# Side-chain edits in a minibinder against an E3 ubiquitin ligase-like protein

The starting design is a 65-residue minibinder that lays two helices across a largely helical face of its target. That target is a G2/M phase-specific E3 ubiquitin-protein ligase-like protein from Malacalcyonacea, possibly a single domain of it.

Target sequence: MEVDRIFTPDFSEDGCRRREREELVIMHWRDYLQECEANCFANVSEPLVSLPMIMIFATGLEEEPPLGFHDKPTICIWEDVRPKSNTCAHILYLPLHNDKDDLSYEEFQEMMNDEILNSPTFGGP

Starting binder sequence: SLSEEEKKEYIEILNRWLIEVGKAIKDFINFLKENPGVDEEKARKKARALLGRAKRALEFKKRIQ

A model of the two together, with the target as the first chain:
């Protein structure tokens, strides 16, 4: 998947509990990208999030430039944050957990959808 | 490296997630039975996404065992 290739996770040192928690978040990120690409049968209870919308949320651009990004986009996994981005620095921030526990895929999906759909670009007036 | 207790903790978490994705797969199969007019390519893409969730969780589990 092209979006997965674009971003480089900023992982902690291998072999520790924090690194394994970060790996779980990246597993959810990859699953989320795959689900959004496949969202032709999504429940009508919520609007669909598309891969271009994720790209706009994370980088400010709908797709990778023809010559690629000069500075490769990164993913930072932090405690006690909701999904957010610094589109100038091309940094996507993802949550390590909700309060005390690792996020399930469904919790991760809900947080991503909420933040993307309510962002200034996609949120209503 | 992870302790044996930490490994058991993550295995339990991943087993729960595998159960959840199994339910999602079952629900999707039931959706297809109730909606025979859906586009086959789109249905295959969704099935691959759900199976991918299961595959990634299993690969993670294998790595930490």
């Amino acid at each position: 998947m092209e979006v997965d290739r674009i971003f480089t996770p900023d992982f902690s040192e291998d072999g520790c509990r924090r690194r394994e928690r970060e790996e779980l978040v990246i597993m959810h990120w990859r699953d989320y990208l795959q689900e959004c690409e496949a969202n032709c049968f999504a429940n009508v209870s919520e609007p669909l999030v598309s891969l271009p919308m994720i790209m706009i949320f994370a980088t400010g651009l709908e797709e990778e430039p023809p010559l690629g990004f000069h500075d490769k986009p990164t993913i930072c996994i932090w405690e006690d944050v909701r999904p957010k981005s610094n589109t100038c620095a091309h940094i996507l921030y993802l949550p390590l957990h909700n309060d005390k526990d690792d996020l399930s895929y469904e919790e991760f999906q809900e947080m991503m959808n909420d933040e993307i759909l309510n962002s200034p670009t996609f949120g209503g007036p | 490296s992870l302790s044996e207790e930490e490994k058991k903790e993550y295995i339990e978490i991943l087993n729960r997630w595998l159960i959840e994705v199994g339910k999602a797969i079952k629900d999707f199969i039931n959706f297809l039975k109730e909606n025979p007019g859906v586009d086959e390519e789109k249905a295959r893409k969704k099935a691959r996404a759900l199976l991918g969730r299961a595959k990634r969780a299993l690969e993670f589990k294998k790595r930490i065992q």

All structures and binding outcomes here are computed, and none has been measured.

The binder's Y10, W17 and F60 gather around target L24, with the latter two also reaching M27. Binder E9, K46, R53 and R56 form salt bridges with target R17, E35, E106 and D31, respectively, while residues near the turn between the helices cover target F41. Each design is built on and compared with the baseline, the best design up to that point.

## Design 1

The edit F60->L replaces a ring in the binder's second helix that rests on target E23, L24 and M27. The variant shows a large loss of predicted affinity, and no reliable pose emerges. Leucine is still hydrophobic, but its shorter, branched side chain probably covers this patch poorly.

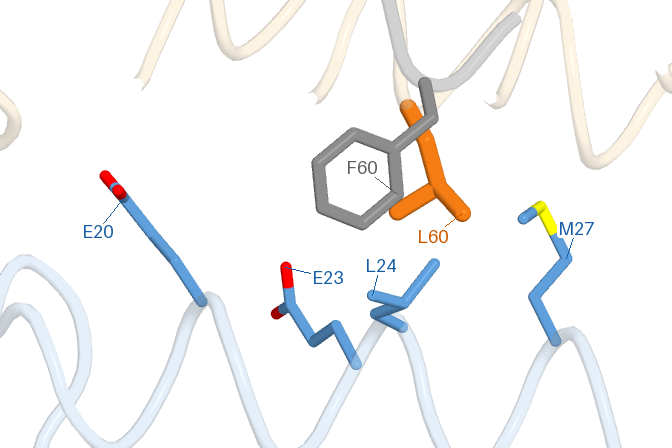
Close-up of F60->L, with the old side chain in gray, the new one in orange and target E20, E23, L24 and M27 in blue. Each close-up shows one of several predicted models, with close polar atoms joined by dashes; the text counts only contacts that most of the models share.

## Design 2

L2->K alters the binder's N-terminal loop, where leucine lies against target E20. The predicted affinity trails that of the baseline, and the binder's placement is uncertain. Although lysine could pair with glutamate, the result suggests that nonpolar contact matters more here, or that the nearby target R17 repels the added charge.

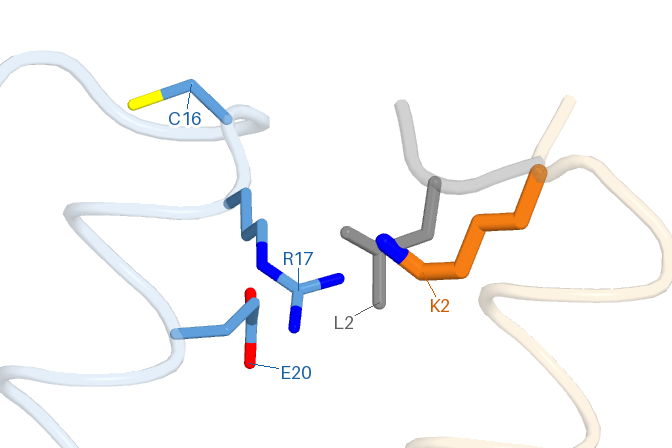
L2->K, overlaid on the baseline pose, with target C16, R17 and E20.

## Design 3

F60->I returns to the binder ring that covers target E23, L24 and M27. The binder ends up binding far worse in the prediction, without a dependable pose. Isoleucine, like leucine, is branched and may lack the reach or shape this surface needs.

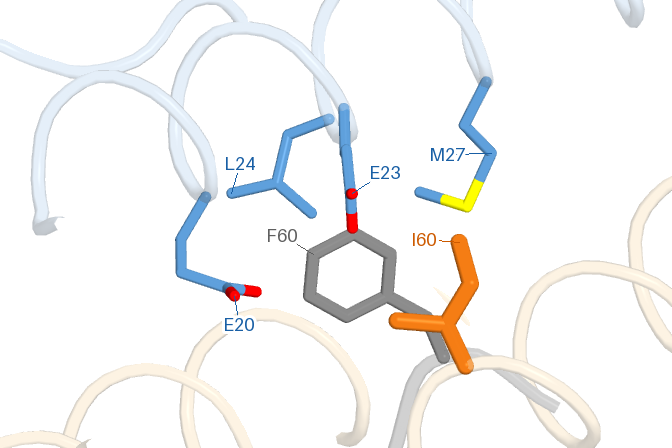
F60->I beside target E20, E23, L24 and M27.

## Design 4

R53->Y replaces a second-helix arginine that contacts target D31, E35 and Y105 and forms a salt bridge with E106. The computed effect on binding is strongly unfavorable, and the complex is poorly defined. Tyrosine offers bulk but no positive charge, which this acidic patch likely needs.

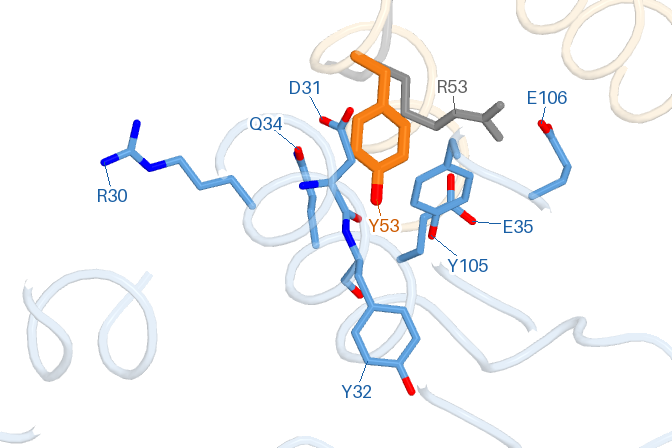
R53->Y, superimposed on the baseline pose, with target residues including D31, E35, Y105 and E106.

## Design 5

This design combines W17->Q, E20->Q and F60->L. Binder W17 sits on target L24, M27, H28 and S104, binder E20 grazes target E106, and binder F60 covers target E23, L24 and M27. In this model, the edits leave the binder far worse at binding, with no settled pose. F60->L causes a large loss alone, so the glutamines cannot be judged.

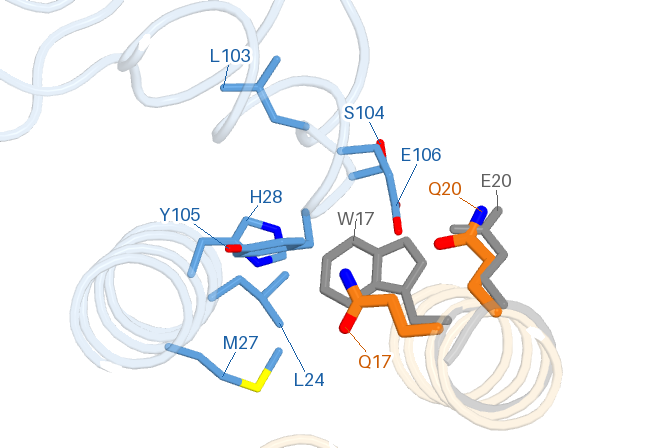
W17->Q and E20->Q, placed on the baseline pose, with target residues including L24, M27, H28 and E106.

## Design 6

Y10->W enlarges a first-helix ring lying on target E20 and L24, while R53->E reverses the charge facing target D31, E35 and E106. The variant loses predicted affinity, and its pose is unresolved. Repulsion among the acids is plausible, although the tryptophan could also contribute.

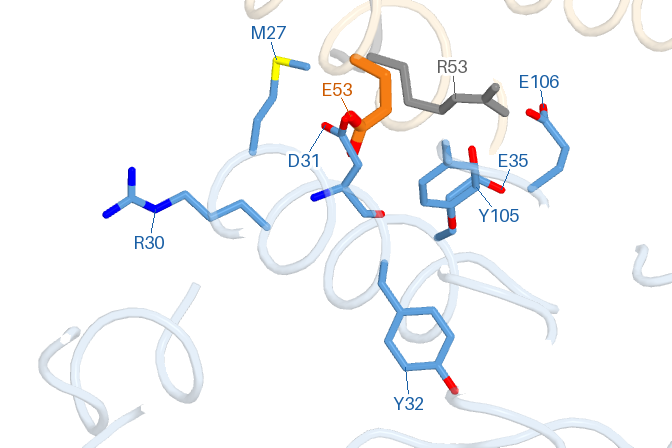
R53->E, overlaid on the baseline pose, with target residues including D31, E35, Y105 and E106.

## Design 7

G52->S adds a side chain where the binder's second helix only brushes target D31 and Q34. The modelled affinity falls below the baseline's, and no trustworthy pose is found. Serine may crowd the approach to Q34, but such slight contacts do not establish a cause.

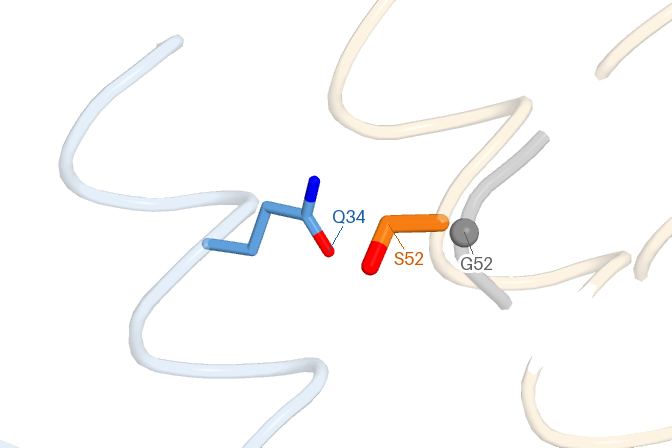
G52->S, superimposed on the baseline pose, near target Q34.

## Design 8

The edits are N30->D, R48->Q and A57->I. Binder N30 has no persistent target contact, while R48 and A57 skim target Q34 and M27, respectively. The binder is predicted to bind far better, and this design becomes the baseline.

The edited positions make much the same contacts as before. Elsewhere, binder L2 reaches target R17 and binder W17 reaches target L103, while binder Y10 leaves target E20. Isoleucine may add useful nonpolar bulk near target M27, but the contacts do not explain so large a gain, and no edit can be credited alone.

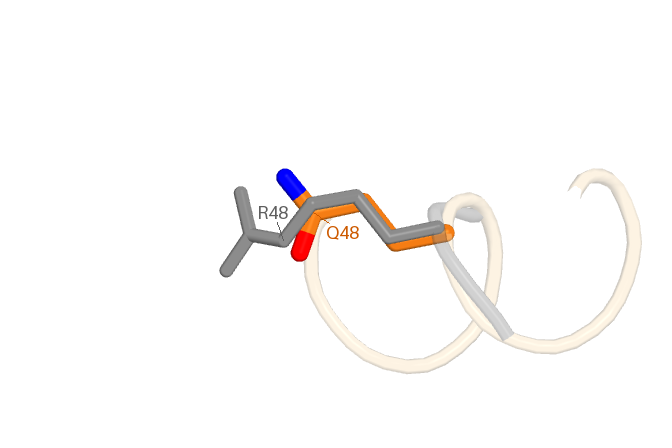
R48->Q, with no target residue close enough to be drawn.

## Design 9

I64->E puts an acid near the binder's C-terminus, where isoleucine lightly touches target E20. The predicted effect is strongly unfavorable, leaving the pose in doubt. The new carboxylate may be repelled by target E20 and its neighbors E22 and E23.

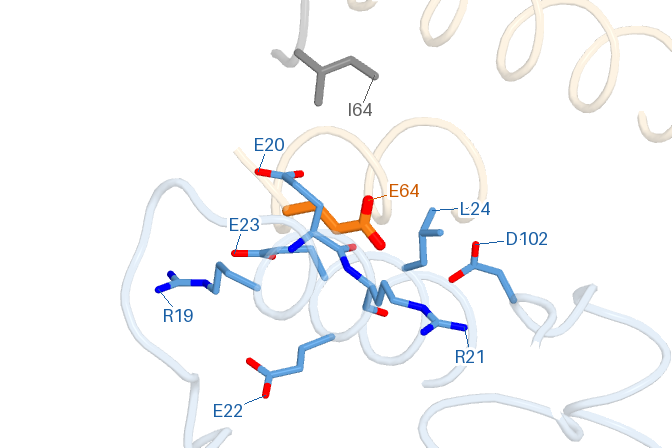
I64->E, placed on the baseline pose, with target residues including E20, E22 and E23.

## Design 10

W17->K replaces the first-helix tryptophan now resting on target L24, M27, H28, L103 and S104. In this model, the binder appears better at binding, and the edit is carried forward.

Binder K17 lies along target H28, hydrogen-bonds to it and to the L103 backbone, and forms a salt bridge with D102. These polar partners apparently outweigh the lost aromatic surface. Binder Y10 also regains target E20 and hydrogen-bonds to the target R17 backbone, although binder E20 now sits near the like charge of target E106.

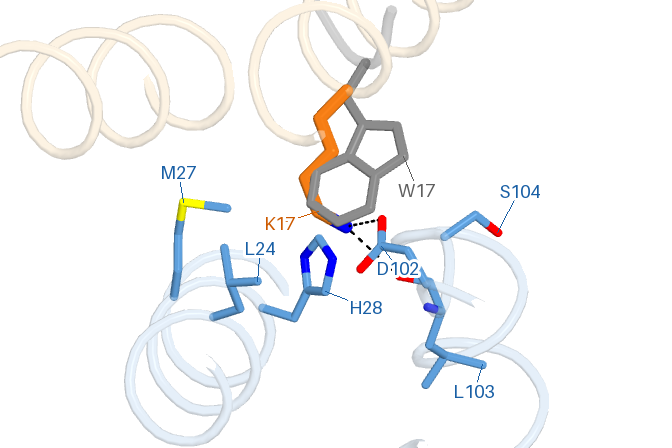
W17->K with target L24, M27, H28, D102, L103 and S104.

## Design 11

Y10->F is paired with I25->M. Binder Y10 contacts target R17, E20 and L24, with a hydrogen bond to the R17 backbone, whereas binder I25 makes no lasting contact. The variant gains predicted affinity and becomes the baseline.

Binder F10 gives up the hydrogen bond but keeps the other contacts and adds target R21, while binder M25 stays clear of the target. Binder L2 gains target C16, and binder E6 loses a salt bridge to target R17. A plain ring may suit the aliphatic stems of these charged residues, though neither edit is tested alone.

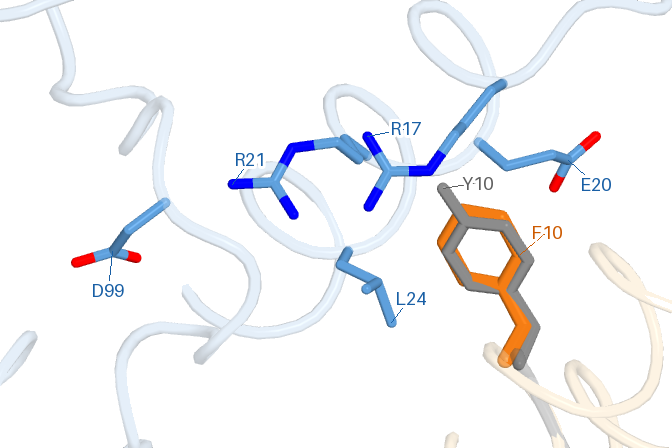
Y10->F with target R17, E20, R21, L24 and D99.

## Design 12

K42->E changes a binder residue lying on target F41, and F60->M changes the ring over target E23, L24 and M27. The predicted affinity roughly equals that of the baseline, which is retained.

Both new side chains keep those contacts, and binder V38 returns to target F41. Long, flexible methionine may fit where branched residues do not, although the baseline has changed since those designs and the two edits could offset each other.

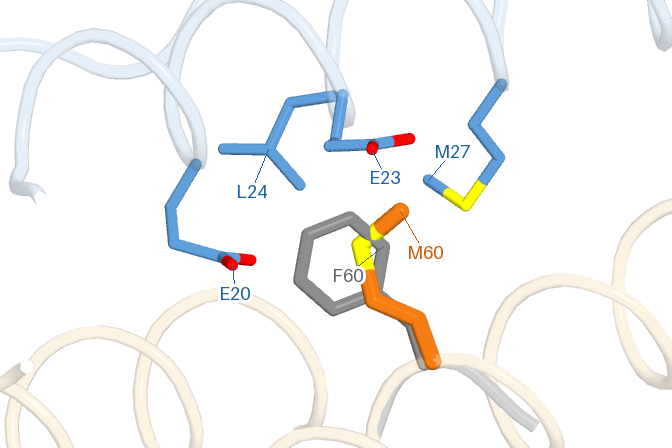
F60->M beside target E20, E23, L24 and M27.

## Design 13

K46->G removes a binder side chain that now hydrogen-bonds to target N39, and R53->A truncates the arginine contacting target D31, Y105 and E106. The binder ends up with far weaker predicted binding and no clear placement. Lost polar contacts are a likely cause, and glycine may also loosen the helix.

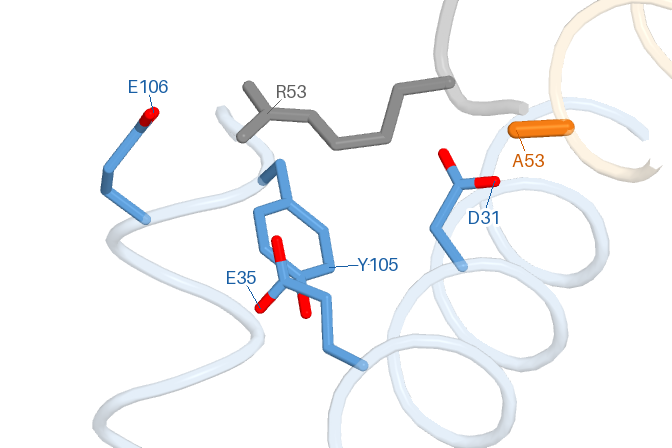
R53->A with target D31, E35, Y105 and E106.

## Design 14

L14->R and K45->E alter binder residues that, respectively, graze target L24 and M27 and rest on target A38. The computed effect on binding is strongly unfavorable.

Binder R14 makes no sustained target contact, while E45 still meets target A38. Binder F60 loses target M27, although binder K17 gains target L24 and binder F28 and F31 regain target F41. Arginine may disturb the nonpolar cluster, or glutamate may be repelled by target E37; the effects cannot be separated.

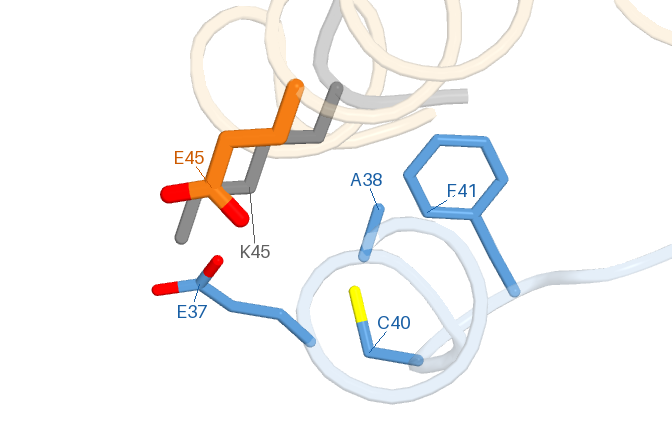
K45->E near target E37, A38, C40 and F41.

## Design 15

The edits are F10->L and R56->E. Binder F10 covers target R17, E20, R21 and L24, while binder R56 contacts target M27 and R30, forms a salt bridge with D31 and hydrogen-bonds to Q34. In this model, the binder becomes far worse at binding and has no convincing pose. Losing the ring or placing an acid opposite target D31 could each be responsible.

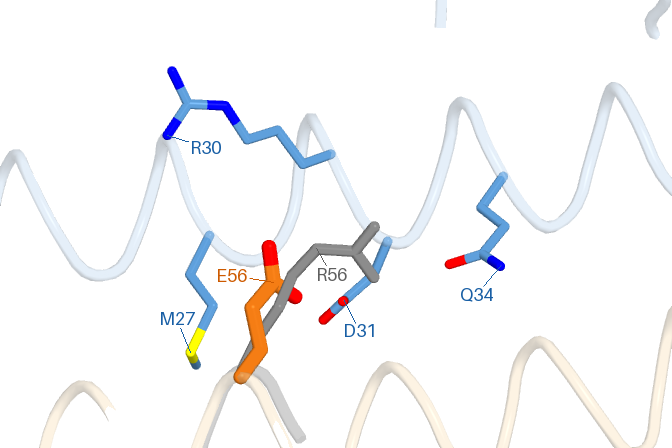
R56->E, overlaid on the baseline pose, with target M27, R30, D31 and Q34.

## Design 16

This design combines E9->D, A49->T and R53->L. Binder E9 pairs with target R17, binder A49 sits against target Q34 and E35, and binder R53 contacts target D31, Y105 and E106. The variant shows a large loss of predicted affinity, with an uncertain pose. Losing the charge at position 53 again accompanies a decline, but aspartate's shorter reach or threonine's bulk may contribute.

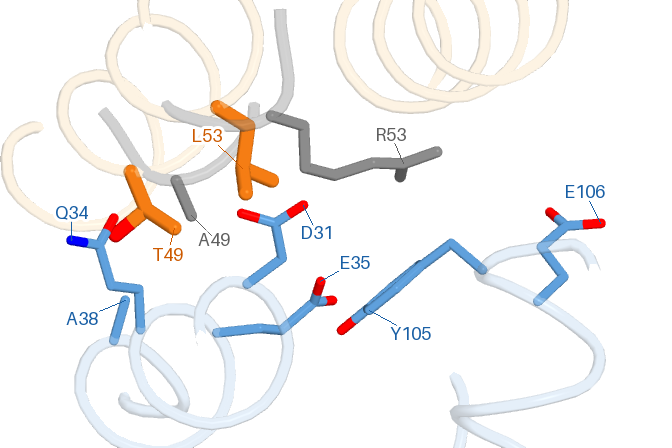
R53->L and A49->T with target D31, Q34, E35, A38, Y105 and E106.

## Final design

The best overall is design 11, carrying Y10->F, W17->K, I25->M, N30->D, R48->Q and A57->I. It is predicted to bind far better than the starting design, and its interface is modelled with confidence.

Final binder sequence: SLSEEEKKEFIEILNRKLIEVGKAMKDFIDFLKENPGVDEEKARKKAQALLGRAKRILEFKKRIQ

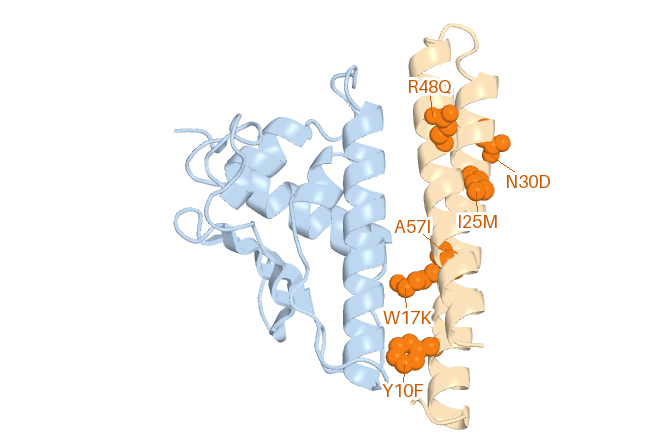
The final complex, with the target in pale blue, the binder in pale orange and side chains that differ from the start as orange spheres.

## What the target favors

The predictions favor nonpolar cover over target L24 and M27 and the neighboring side-chain stems, supplied by binder F10, I57 and F60. Position 60 appears to tolerate methionine, but not leucine or isoleucine. Leucine at binder position 2 is preferred to lysine, and glycine at 52 to serine.

Around this center, the predictions favor long, positive binder side chains: K17 toward target H28, D102 and L103, R53 toward E106, and R56 toward D31 and Q34. In the final model, binder R63 also pairs with target E20, and binder E9 with target R17. Every design that replaces binder R53 fares worse, although only tyrosine is tested alone. Glutamate is disfavored at binder position 64 and, on the weaker evidence of combined edits, is best avoided at 45, 53 and 56, all of which lie near acidic target residues.